The target was a bacterial glutaredoxin, a small thiol-disulfide exchange protein. Its site was a patch of aromatic and proline side chains bordered by charged residues.

Target sequence: MNSPAIPLSEAARVELVTSPGCHFCGHAREVLDRVATDVPLEVTEVDLDSPAGRAALARWRVPFPPILLVNGALFGYGRISERKLRAVLAGKGD

Starting minibinder, 83 residues: NIRRRLRRMIRRAKRMLRRAKHWIIMATIEYYRKLARLAAGDGEDEEEEKEDIRDLRIFIISTKRNYRRLKRLLRILKRMLAQ

All structures and effects on binding were computed from a predicted interface, and none was measured.

Two binder helices covered the site. From the first, W23, M26, A27 and E30 lay along target P63, F64 and P65, while R19 paired with target D49. From the second, L56, I58 and F59 covered target H23, F24 and F64. The binder's acidic D45, E48, E51, D52 and D55 faced target R79 and R83.

The first step engineered H22->R, E48->K and F59->L into the binder, making it a far looser predicted partner. The variant could not be placed reliably on the target. Binder H22 had only grazed the site, whereas E48 had bonded to target S81 and R83, and F59 had rested against target H23, F24 and F64. The reversed charge and the lost ring were therefore the likelier causes.

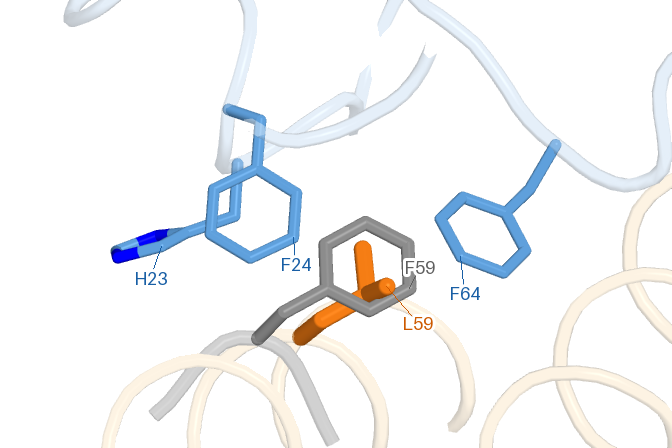
F59->L near target H23, F24 and F64, with the old side chain gray, the new one orange and target residues blue. Only one of the repeated predictions is pictured each time, with dashes for its possible hydrogen bonds; the description keeps to bonds found in a majority of the models.

The next step scored E30->L, E51->Y and L56->V, and the computed verdict was strongly detrimental. No dependable pose emerged. Leucine could not keep binder E30's hydrogen bond to target Y77, tyrosine lacked the charge to pair with target R79, and valine had less reach toward target F24 and F64. Any of these could have contributed.

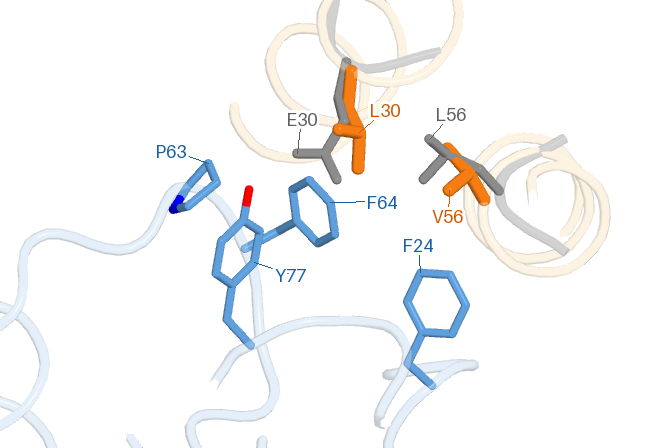
E30->L and L56->V, laid onto the earlier pose, with target F24, P63, F64 and Y77.

Predicted binding by the A27->F variant trailed that of the best design so far, still the starting sequence. The ring kept alanine's contact with target F64 and reached target H23, but binder W23 lost F64, and binder E48 lost its salt bridge to target R83. Despite new contacts elsewhere, the added bulk seemed to disturb the fit.

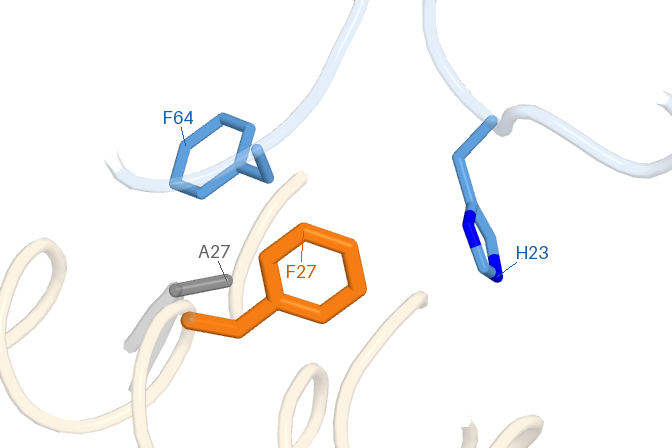
A27->F beside target H23 and F64.

Together, E30->N and F59->Y left the modelled hold on the target far looser. With no reliable pose, the cause was uncertain. The shorter asparagine may have fallen short of target Y77, while tyrosine added a hydroxyl to a ring that had sat against target F24 and F64.

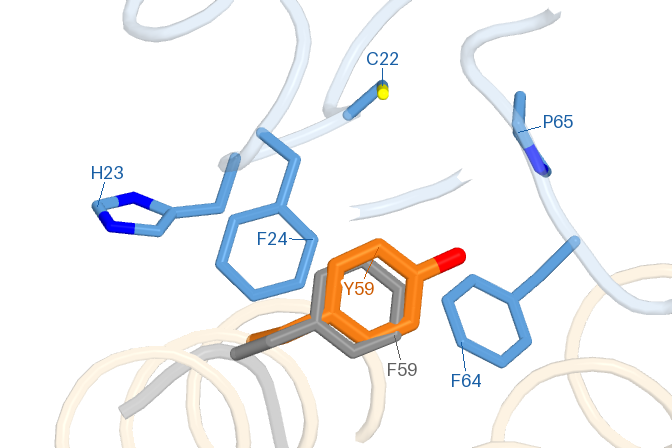
F59->Y among target C22, H23, F24, F64 and P65.

With R19->N, E30->F and F59->N built in, the binder became a looser predicted partner. Binder N19 lost the salt bridge to target D49, F30 met target P63 in place of F64 and Y77, and N59 retained only target F64. Thinner coverage of the aromatic patch was a plausible cause.

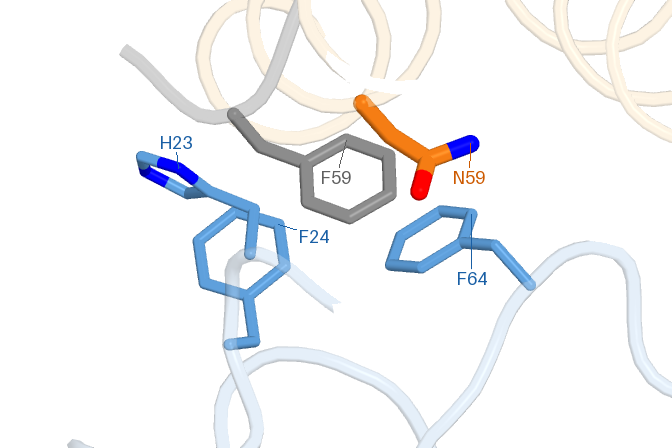
F59->N with target H23, F24 and F64.

For E48->K, E51->D and D55->N, the computed verdict was detrimental. Binder D51 still paired with target R79, and N55 kept its packing without the charge, but K48 made no lasting contact. Binder D45 and D52 also lost their salt bridges, suggesting that this less acidic face suited the target's arginines less well.

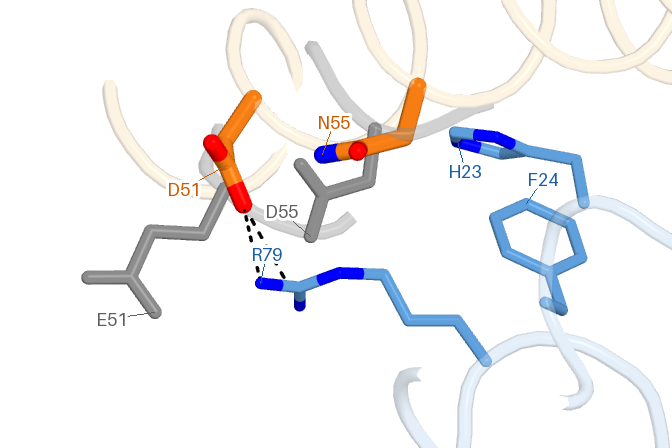
D55->N and E51->D near target H23, F24 and R79.

Predicted binding with I2->Y and E51->A surpassed that of the best design so far, and both swaps were carried forward. Binder position 2 had no steady contact before or after, and A51 merely brushed target R79 where glutamate had formed a salt bridge. The contacts did not explain the gain, although that bridge appeared dispensable.

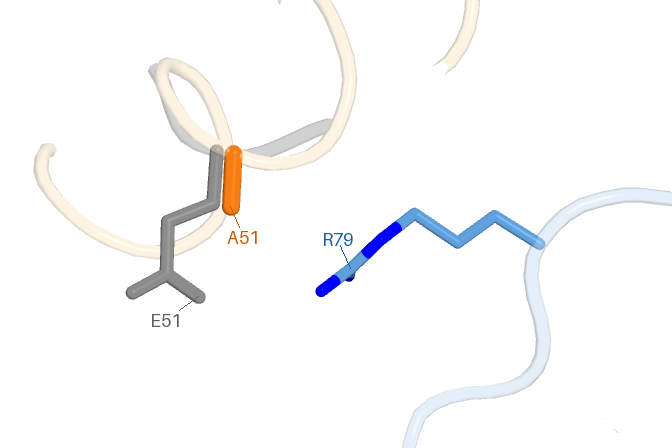
E51->A beside target R79.

The swaps R15->Q, A51->Y and L56->I left the modelled hold far looser. Binder Q15 gave up a salt bridge to target D49, Y51 found no steady partner, and I56 kept target F64 but lost F24. Binder E30 also stopped packing against target F64 and Y77. Isoleucine branches closer to the backbone than leucine and may have fitted poorly, but its effect was not isolated.

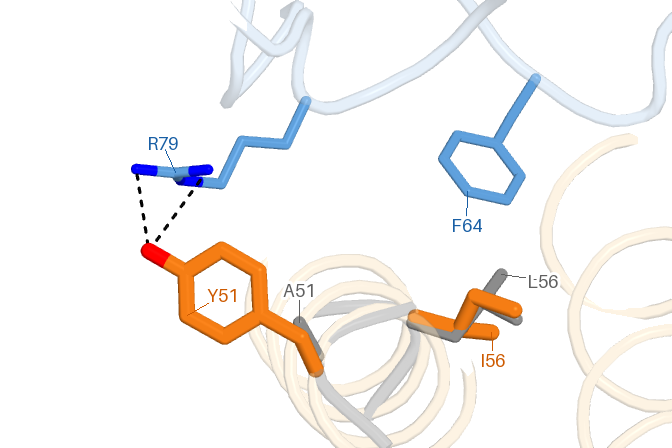
L56->I and A51->Y with target F64 and R79, the old binder laid onto the new pose.

Engineering in R19->E left the binder an essentially unchanged partner in the prediction, and the swap was not kept. Arginine had lain against target L48 and paired with D49, while glutamate only skimmed target L57. Tolerance of a charge reversal suggested that this salt bridge contributed little.

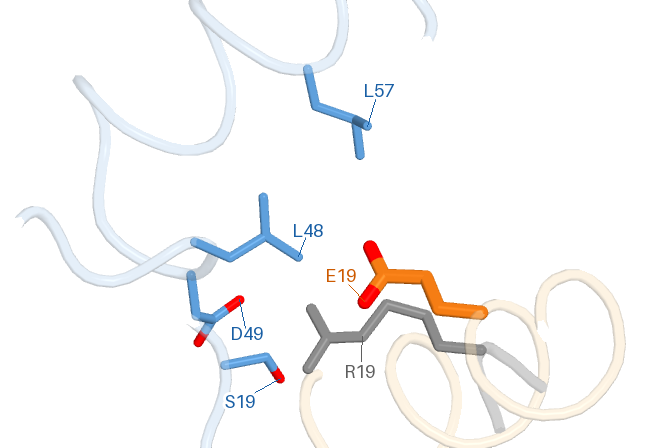
R19->E near target S19, L48, D49 and L57.

The following step scored F59->S alone, and the computed verdict was strongly detrimental. Phenylalanine had spanned target H23, F24 and F64, and with a small polar serine the binder had no dependable pose. This single swap pointed to the ring as a hydrophobic anchor.

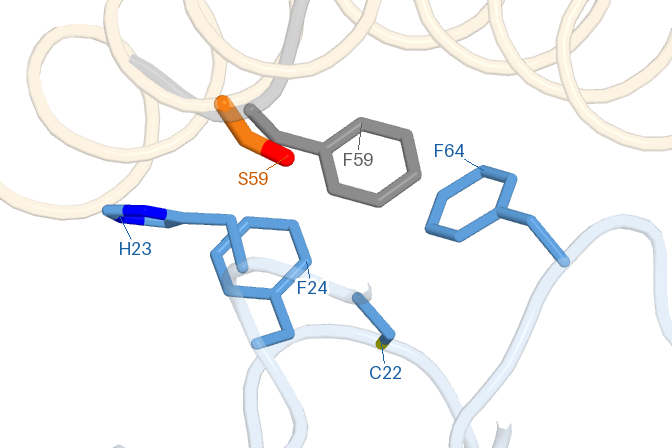
F59->S with target C22, H23, F24 and F64.

Predicted binding with D52->Y, L56->Q and F59->Y trailed that of the best design so far. Binder Y59 preserved the old ring's contacts, but Y52 replaced a salt bridge to target R79 with packing, and Q56 scarcely reached target F24 and F64. Losing the acid or the leucine could have explained the decline, though a cost from Y59's hydroxyl remained possible.

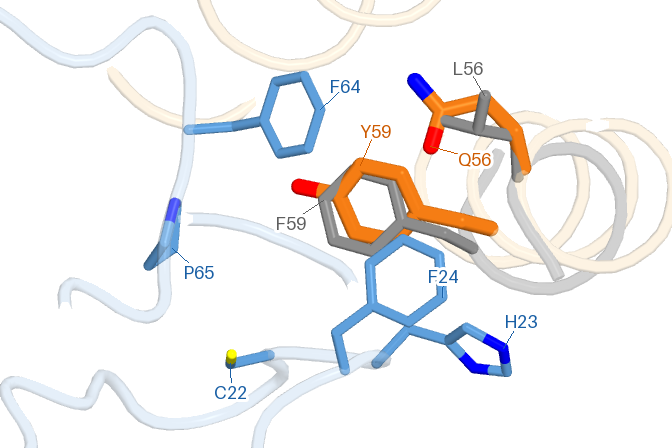
F59->Y and L56->Q among target C22, H23, F24, F64 and P65.

Combining W23->I, E48->T and L56->M left the modelled hold far looser. The variant had no trustworthy placement. Binder W23 had stretched across target S19, L48, F64 and P65, a surface isoleucine was probably too small to cover. Threonine also removed the charge facing target R83, and methionine put a more flexible chain where leucine had met target F24 and F64.

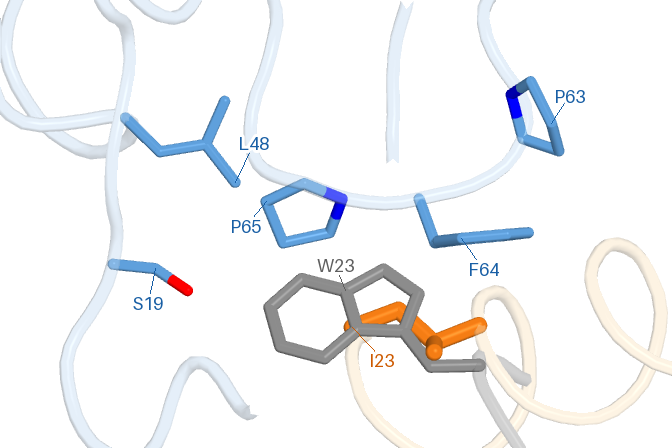
W23->I with target S19, L48, P63, F64 and P65.

Once D55->G was engineered in, the binder was a far tighter predicted partner and became the best design so far. Aspartate had packed against target F24 and R79 and paired with the latter, whereas glycine only grazed target H23 and F24. Binder F59 lost target H23, but binder E48 gained a salt bridge and a backbone hydrogen bond to target R79, plus packing against R83. Glycine usually destabilizes a helix, yet here removing the side chain may have let neighboring residues settle better.

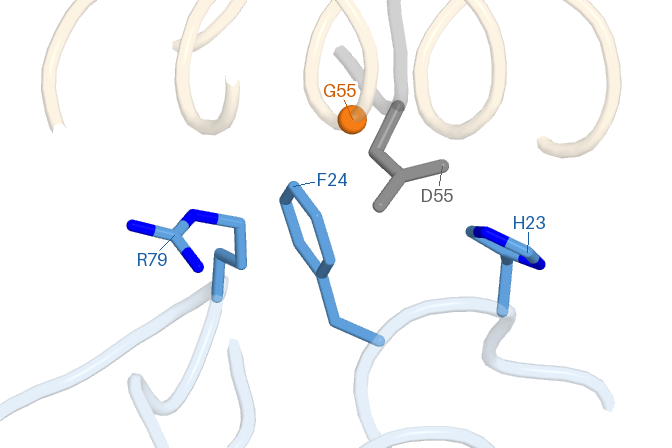
D55->G near target H23, F24 and R79.

For K71->R, the computed verdict was inconsequential, and lysine stayed. Neither side chain made steady contact with the target from this part of the second helix, and the charge was conserved.

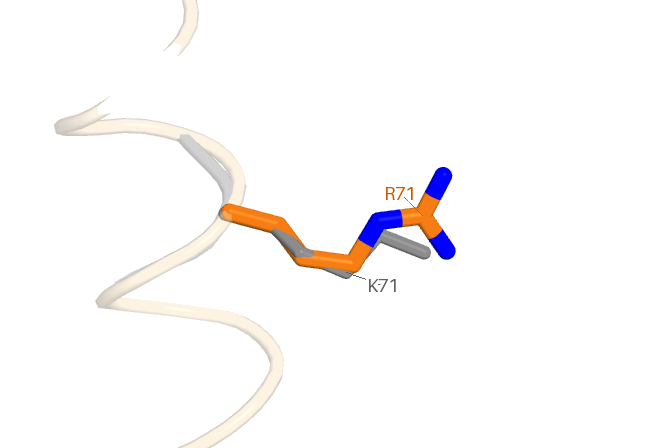
K71->R, with no target residue close enough to draw.

Predicted binding with M16->F, R19->Y and K50->R surpassed that of the best design so far, and all three swaps were kept. Binder F16 lay against target P20 and D49, where methionine had made no steady contact. Y19 retained target L48 and exchanged the D49 salt bridge for a hydrogen bond, while R50 stayed off the interface. Binder F59 also regained target H23, and binder N66 hydrogen-bonded to the backbone of target G21. The new rings plausibly broadened the interface, though neither was tested alone.

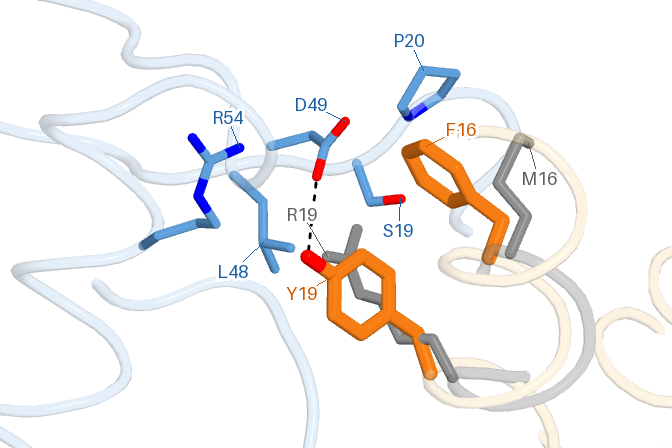
R19->Y and M16->F with target S19, P20, L48, D49 and R54.

The pair Y19->F and A51->Q left the modelled hold about as it was and was not adopted. Binder F19 lost the hydrogen bond to target D49 but touched L57 as well as L48, while Q51 added a hydrogen bond to target R79. Either these changes mattered little or they offset each other.

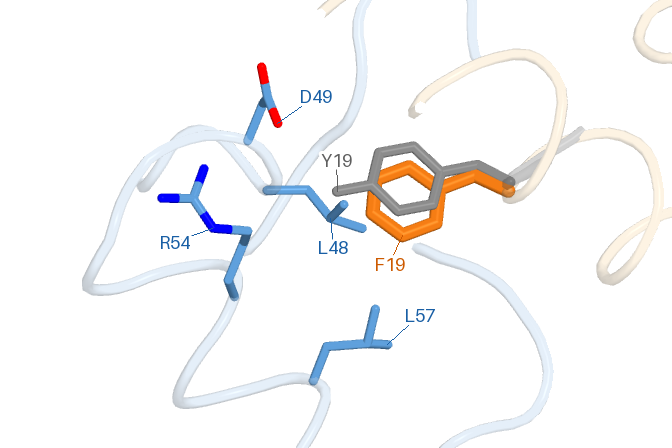
Y19->F near target L48, D49, R54 and L57.

Introducing H22->Y and F59->A made the binder a far looser predicted partner. Binder Y22 gained a hydrogen bond to the backbone of target P63, but A59 lost target F64. The pose shifted, and binder W23 parted from target S19 and L48. Given the earlier serine result, the missing ring was the likelier cause.

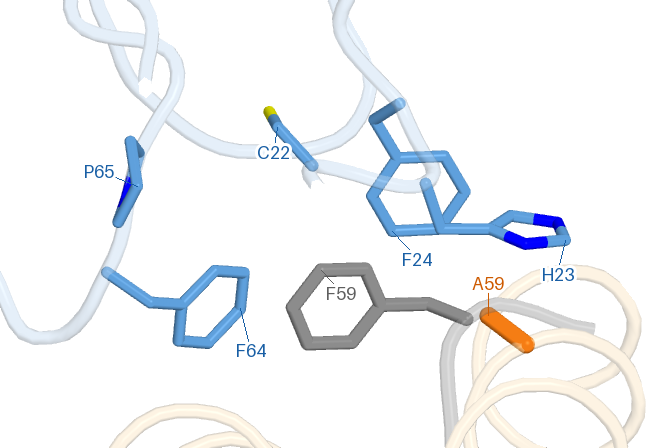
F59->A among target C22, H23, F24, F64 and P65.

Scoring H22->I, R37->K and Q83->N gave a computed verdict of inconsequential, and none was retained. Binder position 22 lost only a glancing contact with target P63, and the other two positions had no steady contact to lose.

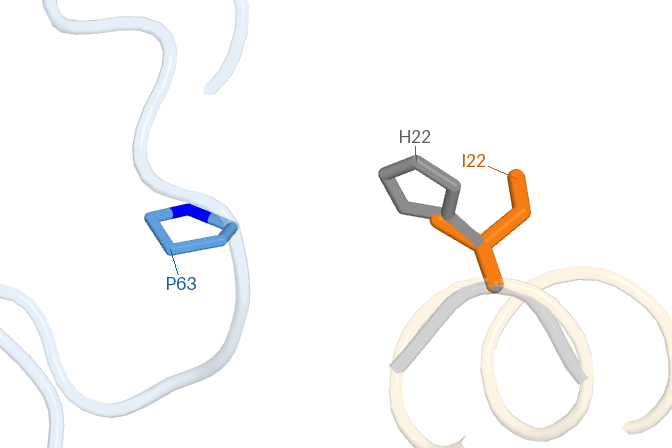
H22->I beside target P63.

Predicted binding with E30->R and E48->P trailed far behind that of the best design so far. Binder R30 still touched target F64 and hydrogen-bonded to Y77, but P48 lost glutamate's whole network with target R79, S81, R83 and K84. Proline lacks both the charge and the backbone NH that supports a helix, making it the stronger suspect.

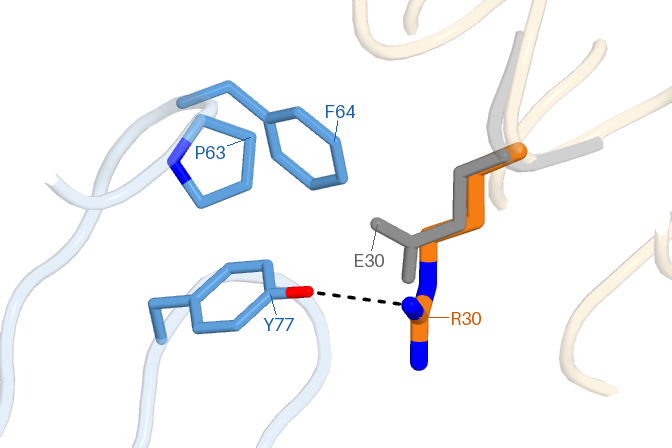
E30->R with target P63, F64 and Y77.

The best design overall carried I2->Y, M16->F, R19->Y, K50->R, E51->A and D55->G. It had a confidently modelled interface and was predicted to bind far better than the start.

Final sequence: NYRRRLRRMIRRAKRFLRYAKHWIIMATIEYYRKLARLAAGDGEDEEEERADIRGLRIFIISTKRNYRRLKRLLRILKRMLAQ

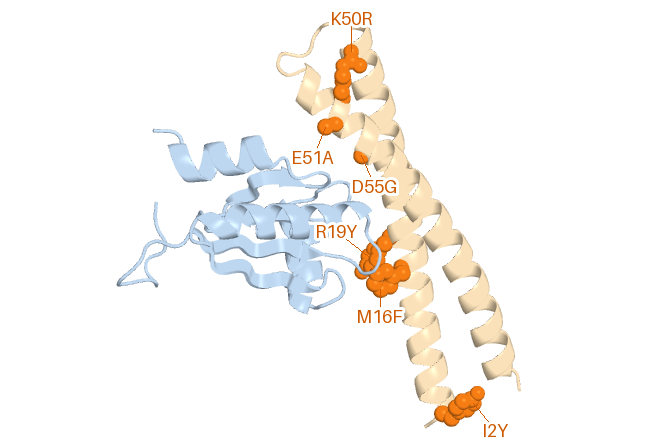
The final complex, with the target pale blue, the binder pale orange and side chains that differ from the start as orange spheres.

Against this target, the predictions favored a closely fitted hydrophobic center over F24 and F64. Phenylalanine at binder position 59 had the clearest support, and alanine suited position 27 better than a bulky ring. Binder W23, L56 and E30 also appeared worth keeping, although they were only changed alongside other residues. Aromatic side chains at binder positions 16 and 19, near target P20, L48 and D49, belonged to a favored combination.

At the target's basic edge, placement of charge seemed to matter more than its amount. The favored binder kept E48, flanked by D45 and D52, facing target R79 and R83, with glycine at 55 and no need for an acid at 51. The predictions argued against small or polar residues at binder position 59, crowding at 27, and combinations that replaced E48 or L56.